The target is RNA polymerase subunit sigma-70 from Bacteroidota: MSEADSKIIEGCIKGKRHAQNKLYGKYAPLMLGVCLRYAKDKAEAEDILQEGFIKIFMNIKSFRSEGSFEGWMKRIIINTAITHIKQNLKYQYHTDIDEIEETHIVPEESGDDDSVVKIPRSQLMSIIQSLPEGYKMVFNLYVFEQLTHKEIAEILGVSVNTSKSQLSKARKLLSTKIAHLTGNKKIAIEG

The starting nanobody, numbered sequentially along its chain: EVQLVESGGGVVQPGGSLRLSCAASGFVFLINGIYWYRQAAGIERELIASILLGVFTSYVDSVKGRFTISRDNSENTMYLQMNSLRAEDTGLYYCAASEELLILRRSASDELYWGQGTLVTVSS

This is the structural model for those sequences.
């Protein structure tokens, strides 16, 4: 990406601790944001981040300078998150997969309301973290990683229809939570 | 830096269709909102459609049912399909994007990245 990044990457390839500290310091805040979307809380996100960066340092010699270095690191972080979540789901056995409660959305009036409603990033993160694990996983992969339902189905070992259904349910639950947060501002749902 | 490039504008007759594209590049993983604005001559840009988190759409009443936002995850591109075009749809169409999740109605925010615009002319 940059000449500064190339120098840091070279140091990391040579195993230089100061280069590793610089890489971590530069990218950990961004990658923690990614981890927070997959995790149930900050502590789990930090565990995923640490595991992910260990893998980054162990595999940095494999980076071929084709495509973005940030994208390469993000792929490792996301794969680490998926593996971590799937292992924890296996050990915790029961996730909340009960029927989604009906959304109580205040009827939206058509109008030229010029007000701006901003959802602070921390509140958006908290809402995403609160999703049932299956919904959260499909939502993250589809929305933020921009994978197709076919790709998500392959990664998660589910059918394409299951991936679509999980996304639909995630969207509905998120719409409800966002509506409560914004005091009845409606967000349209598109299938 | 996020860069937005619109395309697909042109001249059509009333009742015709056009599909506008908004191709995003740069730090696109930071984008949580994408918006379409329209600017007729002598009027401020007005929001006509939005897609938040790539999945939540909204439309102003004057285009609802005629315009559709869609997304192509494999191409980092959003589309605005415009059907049943009317003379009042004539204007310069802008794609905009935000890092924060913004629920906008008509006015612009200073947090938006903007494309250059693509001209749509509906005339007989």
């Amino acid at each position: 990406m940059s000449e500064a990044d190339s120098k840091i990457i070279e140091g990391c390839i040579k195993g230089k601790r100061h280069a590793q500290n610089k890489l971590y310091g530069k990218y950990a805040p961004l990658m923690l944001g990614v981890c927070l979307r997959y995790a149930k809380d900050k502590a789990e996100a930090e565990d995923i981040l640490q595991e992910g960066f260990i893998k980054i340092f162990m595999n940095i010699k494999s980076f071929r300078s084709e495509g973005s270095f940030e994208g390469w690191m993000k792929r490792i972080i996301i794969n680490t998150a998926i593996t971590h979540i799937k292992q924890n789901l296996k050990y915790q056995y029961h996730t909340d997969i009960d029927e989604i409660e009906e959304t109580h959305i205040v009827p939206e009036e058509s109008g030229d309301d010029d007000s701006v409603v901003k959802i602070p990033r921390s509140q958006l993160m908290s809402i995403i973290q609160s999703l049932p694990e299956g919904y959260k996983m499909v939502f993250n992969l589809y929305v933020f990683e921009q994978l197709t339902h076919k790709e998500i189905a392959e990664i998660l070992g589910v059918s394409v229809n299951t991936s679509k259904s999980q996304l639909s349910k995630a969207r509905k639950l998120l719409s409800t939570k966002i509506a409560h947060l914004t005091g009845n501002k409606k967000i349209a749902i598109e299938g | 830096e996020v860069q937005l490039v619109e395309s697909g504008g042109g001249v059509v007759q009333p009742g015709g269709s056009l599909r506008l594209s908004c191709a995003a590049s740069g730090f696109v993983f930071l984008i949580n909102g994408i918006y379409w604005y329209r600017q007729a001559a002598g009027i401020e840009r007005e929001l006509i459609a939005s897609i938040l988190l790539g999945v939540f759409t909204s439309y102003v009443d004057s285009v609802k049912g005629r315009f559709t936002i869609s997304r192509d995850n494999s191409e980092n591109t959003m589309y605005l399909q415009m059907n049943s075009l009317r003379a009042e749809d004539t204007g310069l169409y802008y794609c905009a994007a935000s890092e924060e999740l913004l629920i906008l109605r008509r006015s612009a925010s200073d947090e938006l990245y903007w494309g250059q615009g693509t001209l749509v002319t509906v005339s007989s």

All structures and effects described here came from computation, not experiment.

Round 1 put serine in place of the binder's Ile103 and glycine in place of Arg105, which left a weaker predicted binder. Ile103, in CDR3, had made a backbone hydrogen bond with target Val117 and packed against Val117 and Ile187, while Arg105 only grazed the target. The variant could not be placed reliably, so lost hydrophobic packing was only a possible cause.

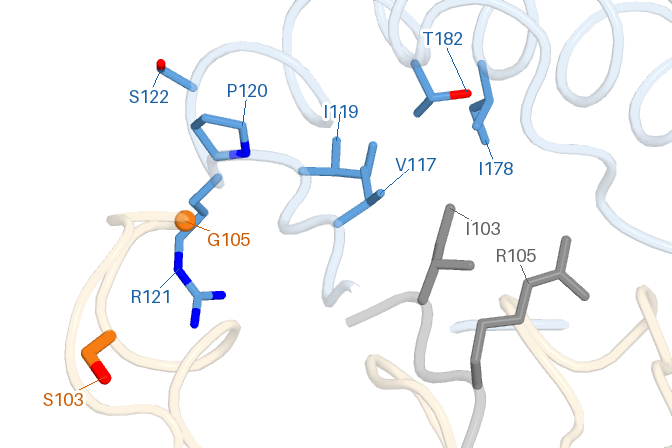
Ser103 and Gly105 laid onto the earlier pose near target Val117 and Ile119, with old side chains gray, new ones orange and target residues blue. In every panel, a dashed line is a polar contact in that particular model; some don't hold up in repeat predictions, and the text doesn't count them.

Round 2 tried tryptophan in place of both Leu53 and Phe56, and versus the starting design the variant was predicted to bind more weakly. In CDR2, Leu53 had rested on target Leu124 and Phe139, and Phe56 on a patch including Arg171, Leu174 and Ser175. No dependable pose emerged; the bulky indoles may not have fitted.

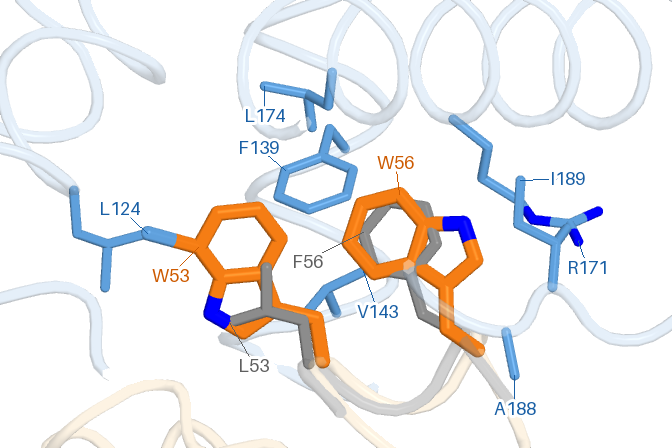
Trp53 and Trp56 with target Leu124, Phe139, Arg171 and Leu174.

Round 3 used isoleucine in place of Leu53, glycine in place of Ser107 and proline in place of Glu111. By the model's reckoning, this was a far weaker binder. Its position was uncertain, but proline could not replace Glu111's salt bridge to target Lys118, and either of the other mutations may have added to the damage.

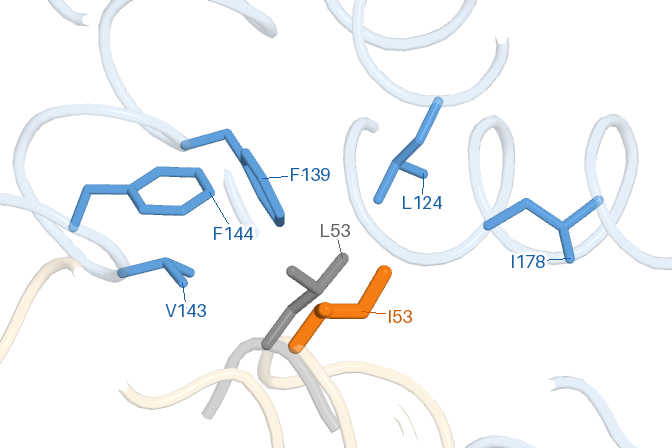
Ile53 with target Leu124, Phe139 and Val143.

Round 4, with isoleucine in place of Phe56 and threonine in place of Ile103, was expected to leave the nanobody less able to bind. Both original residues had touched target Ile187. With no trustworthy new pose, a plausible reading was that the pair gave up too much nonpolar surface. The starting design stayed.

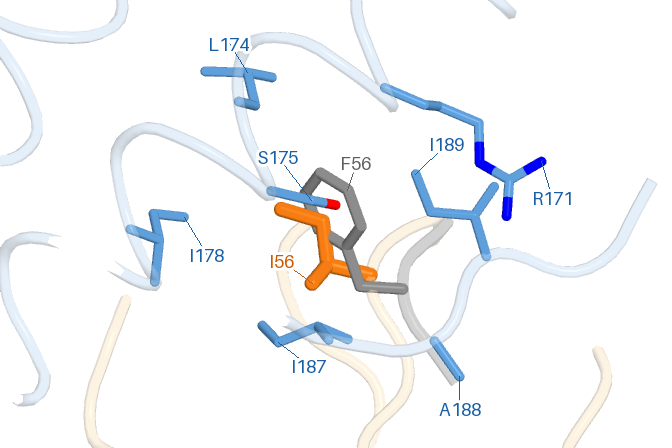
Ile56 with target Arg171, Leu174 and Ile187.

Round 5 brought methionine in place of Phe56, glycine in place of Ser58 and isoleucine in place of Leu104, and predicted engagement with the target intensified. Flexible Met56 kept target Leu174 and Ser175, trading Arg171, Ile187 and Ile189 for Ile178, while binder Val55 gained target Leu167. Gly58 hardly made contact, and Ile104 stayed on target Val116. No mutation could be credited alone, and all three were carried forward.

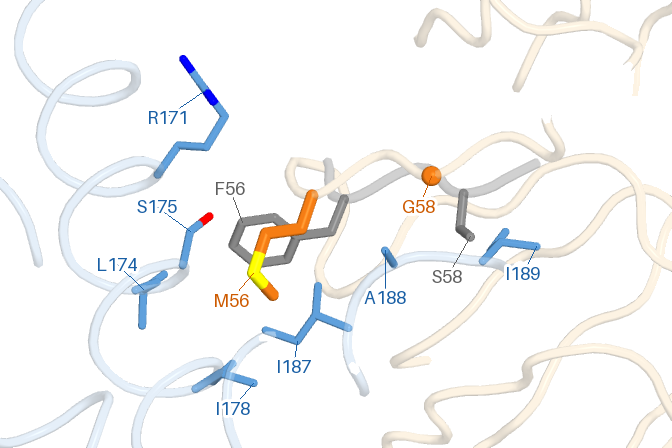
Met56 and Gly58 with target Leu174, Ser175, Ile178 and Ile189.

Round 6 put histidine in place of Phe29, lysine in place of Arg105 and glutamine in place of Glu111, leaving a predicted binder about as good as the best design so far. Arg105's backbone hydrogen bond to target Ser115 and salt bridge to Glu190 disappeared, as did Glu111's bridge to target Lys118. Perhaps these were worth little in competition with water. Phe29 had been marginal anyway, and the mutations were not kept.

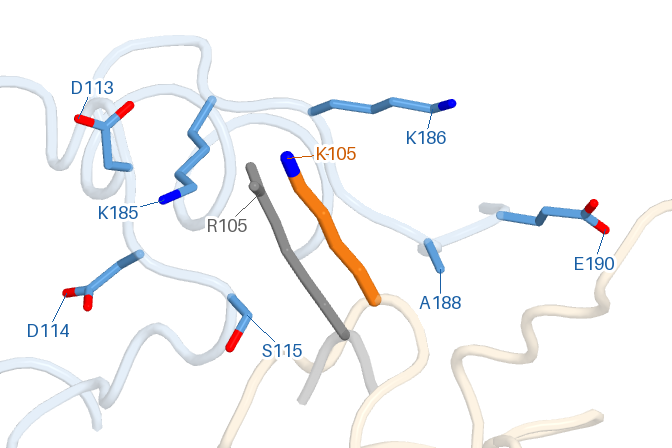
Lys105 with target Ser115, Lys186 and Glu190.

Round 7 tried leucine in place of Gly54 and methionine in place of Ser107; against the best design so far, modelled binding was weaker. Leu54 reached target Val143, but framework Arg71 lost its hydrogen bond to that residue's backbone, and framework Asn73 stopped packing against target Tyr142. Met107 remained peripheral. Added bulk may have disturbed the fit, outweighing a new salt bridge from binder Glu99 to target Arg121.

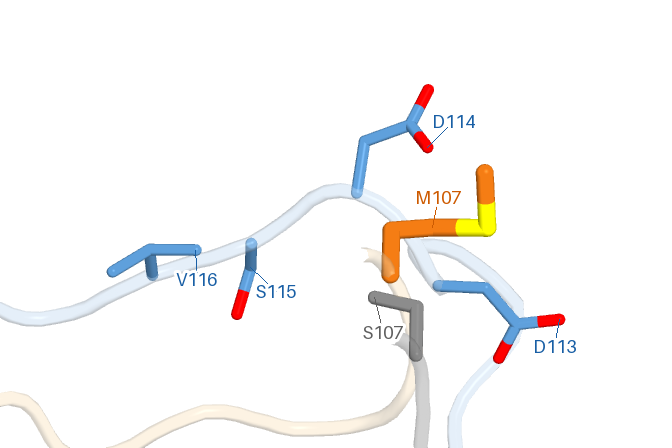
Met107 with target Asp114, Ser115 and Val116.

Round 8 restored leucine in place of Ile104, and the model reckoned it about as good a binder. Either isomer lay against target Val116, suggesting that branching mattered little here. Binder Ser107 gained a hydrogen bond to target Asp114 without evident benefit, and Ile104 stayed.

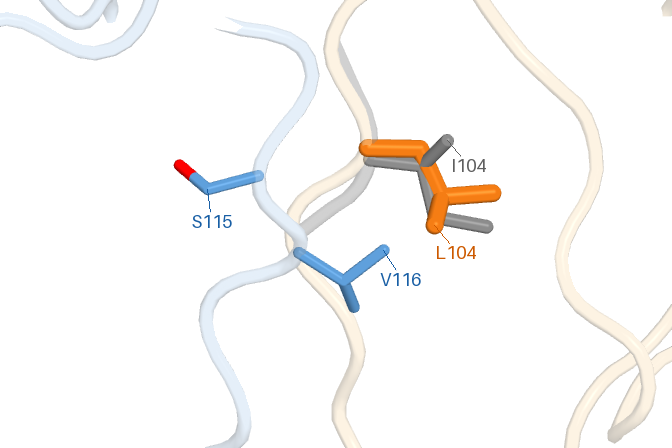
Leu104 with target Ser115 and Val116.

Round 9 combined histidine in place of Phe29, tryptophan in place of Leu101 and valine in place of Ile103, and was expected to leave the nanobody far less able to bind. Leu101 had paired its backbone with target Ile119 while its side chain met Ile119 and Leu124. Tryptophan might have crowded that spot, though there was no reliable pose to check.

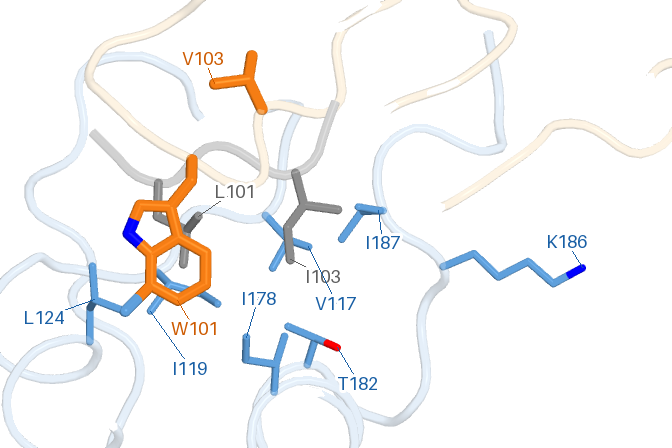
Trp101 and Val103 with target Val117, Ile119 and Leu124.

In round 10, with aspartate in place of Glu100 and serine in place of Leu102, predicted engagement faded sharply. Glu100 had formed a salt bridge with target Arg121, and Leu102 had covered target Val116 and Lys118. The new arrangement was unresolved, but a shorter acid and a small polar side chain could have cost both reach and packing.

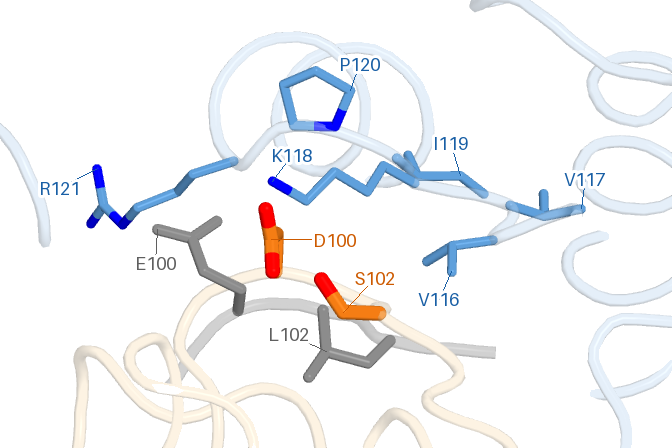
Asp100 and Ser102 with target Val116, Lys118 and Arg121.

Round 11 put isoleucine in place of Leu53 and methionine in place of Glu111, leaving a weaker binder in the prediction. Ile53 kept target Leu124 and Phe139 and added Leu174, but binder Leu101 lost target Leu124. Uncharged Met111 gave up the bridge to target Lys118. Since that loss had been tolerated in round 6, isoleucine's shape was a suspect, though it was not tested alone.

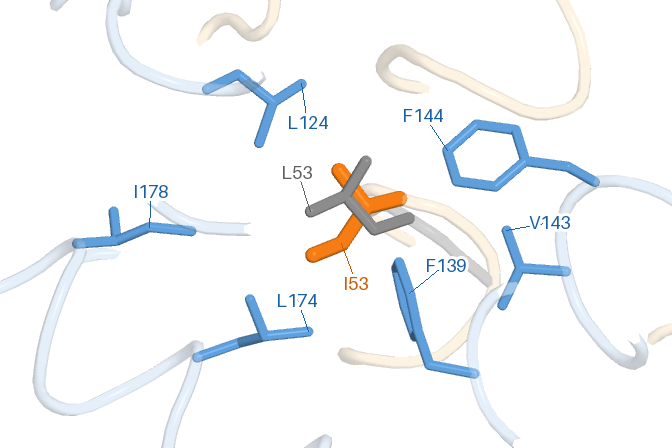
Ile53 with target Leu124, Phe139 and Leu174.

Round 12 tried aspartate in place of Val55 and threonine in place of Arg106, and computed binding was far weaker than for the best design so far. Val55 had nestled against target Leu167 and Arg171, whereas Arg106 only brushed target Ser115. No credible pose resulted. Burying a carboxylate in that largely hydrophobic site was probably costly, even beside an arginine.

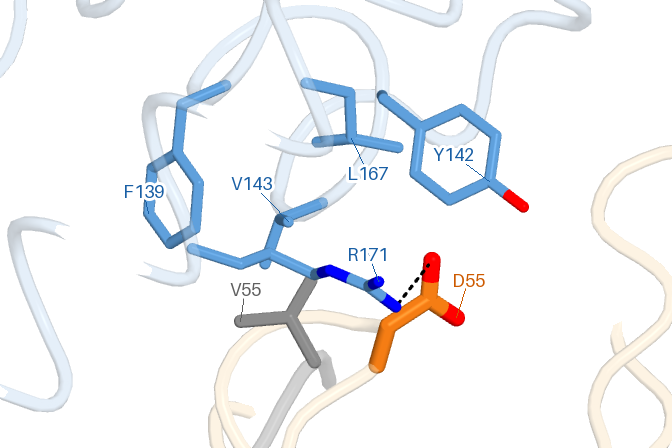
Asp55 with target Tyr142, Leu167 and Arg171.

Round 13 used isoleucine in place of Phe29, which the model rated about as good a binder. Phe29, in CDR1, had only skimmed target Lys74 and Phe144, and Ile29 made no lasting contact, so there was apparently little to lose. Phe29 stayed.

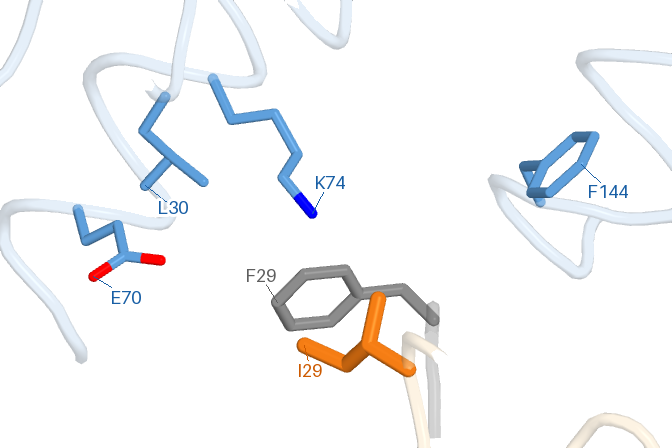
Ile29 with target Lys74 and Phe144.

Round 14, with leucine in place of Asn32 and valine in place of Ile103, was expected to leave the nanobody better able to bind. Val103 no longer packed against target Ile119, but held Thr182, Ile187 and the backbone bond with Val117. Leu32, like the asparagine, made only glancing contact. Nearby, binder Leu30 settled onto target Phe144 and Gln146, while framework Arg71 lost its bond to target Val143. The benefit may thus have been indirect. Both mutations were carried forward.

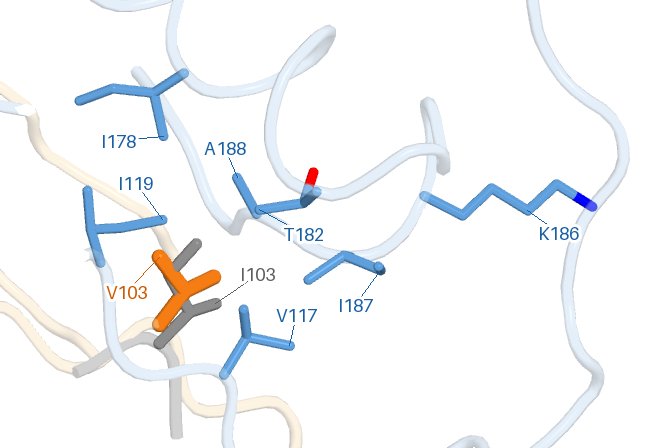
Val103 with target Val117, Thr182 and Ile187.

Round 15 returned phenylalanine in place of Met56, and predicted engagement held roughly steady. The ring kept target Leu174 and Ser175 and exchanged Ile178 for Arg171. Either side chain seemed to suit this helix, which cautioned against crediting methionine alone for round 5. Met56 stayed.

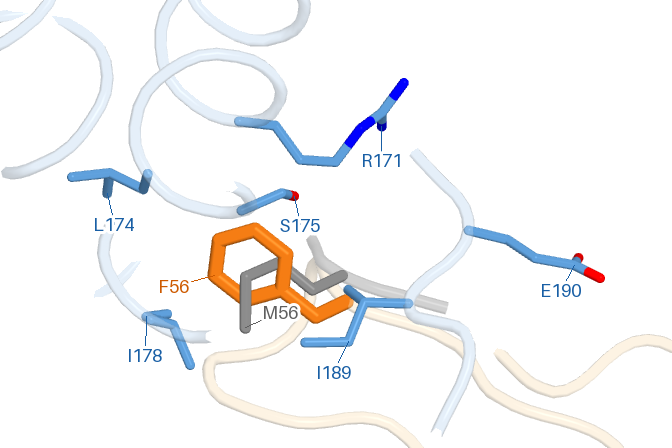
Phe56 with target Arg171, Leu174, Ser175 and Ile178.

Round 16 put lysine in place of Gly58, asparagine in place of Leu102 and leucine in place of Arg106, leaving a far weaker predicted binder. The pose shifted: polar Asn102 kept target Lys118 but lost Val116, and binder Val55 came off target Tyr142 and Leu167. Lys58 made only slight contact and Leu106 none that lasted. Lost packing in both loops probably outweighed the contacts gained elsewhere.

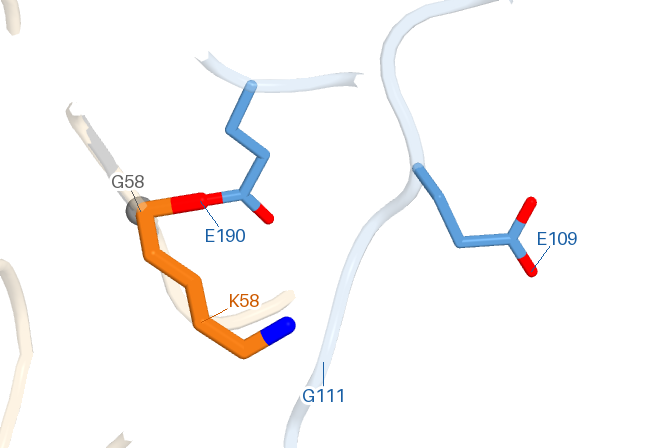
Lys58 near target Glu109 and Gly111, with the old binder laid onto the new pose.

Round 17 tried isoleucine in place of Val55, and versus the best design so far the variant was predicted to bind tighter. Ile55 retained target Tyr142, Leu167 and Arg171 and added Phe139 and Val143. Its extra carbon apparently filled spare hydrophobic space. This lone mutation earned the credit and was kept.

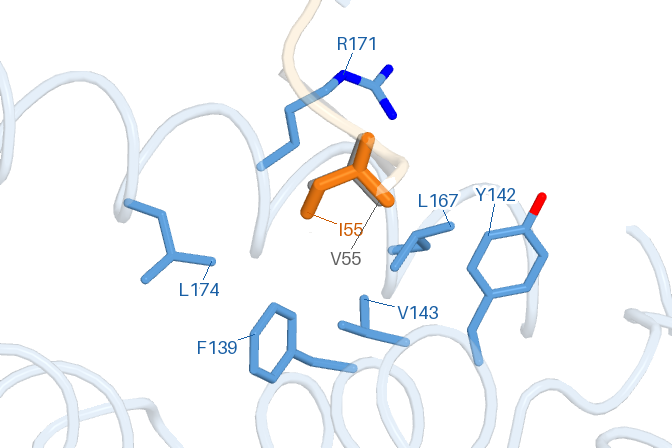
Ile55 with target Phe139, Tyr142, Val143, Leu167 and Arg171.

Round 18 used leucine in place of Phe29, histidine in place of Gly58 and glycine in place of Ser109. By the model's reckoning, it bound about equally well. Positions 29 and 58 stayed marginal, Gly109 loosened the contact with target Val116, and binder Arg106 lost a salt bridge to target Asp114. The contacts did not explain why this cost so little, and the mutations were not kept.

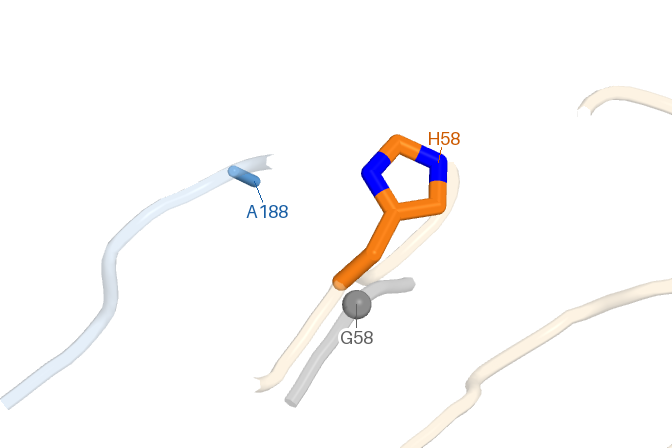
His58 with target Ala188.

The best design overall came from round 17 and carried Leu32, Ile55, Met56, Gly58, Val103 and Ile104. It was predicted to bind far better than the start, with moderate confidence in the modelled interface.

Its sequence: EVQLVESGGGVVQPGGSLRLSCAASGFVFLILGIYWYRQAAGIERELIASILLGIMTGYVDSVKGRFTISRDNSENTMYLQMNSLRAEDTGLYYCAASEELLVIRRSASDELYWGQGTLVTVSS

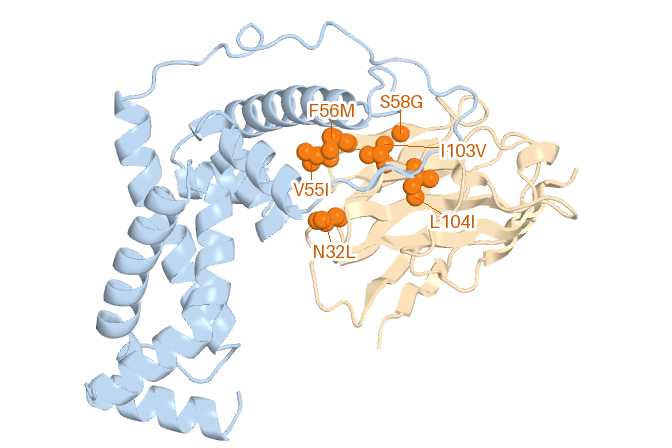
The whole final complex, with the target pale blue, the binder pale orange and side chains that differ from the start as orange spheres.

The predictions favored well-fitted hydrophobic CDR2 side chains against the target's helices: leucine at 53, isoleucine at 55, and methionine or phenylalanine at 56. In CDR3, they favored backbone pairing of Leu101 and Val103 with target Ile119 and Val117, aliphatic residues at 102 and 104 over target Val116, and glutamate at 100 to reach target Arg121. Binder Leu30 and Asn73 added contacts around target Tyr142 to Leu147, while binder position 29 and several outlying salt bridges looked negotiable. The things to avoid, all inferred from combined mutations, were tryptophan at 53, 56 or 101, isoleucine at 53 or 56, bulk at 54, a negative charge at 55, polar residues at 102 or 103, and proline at 111.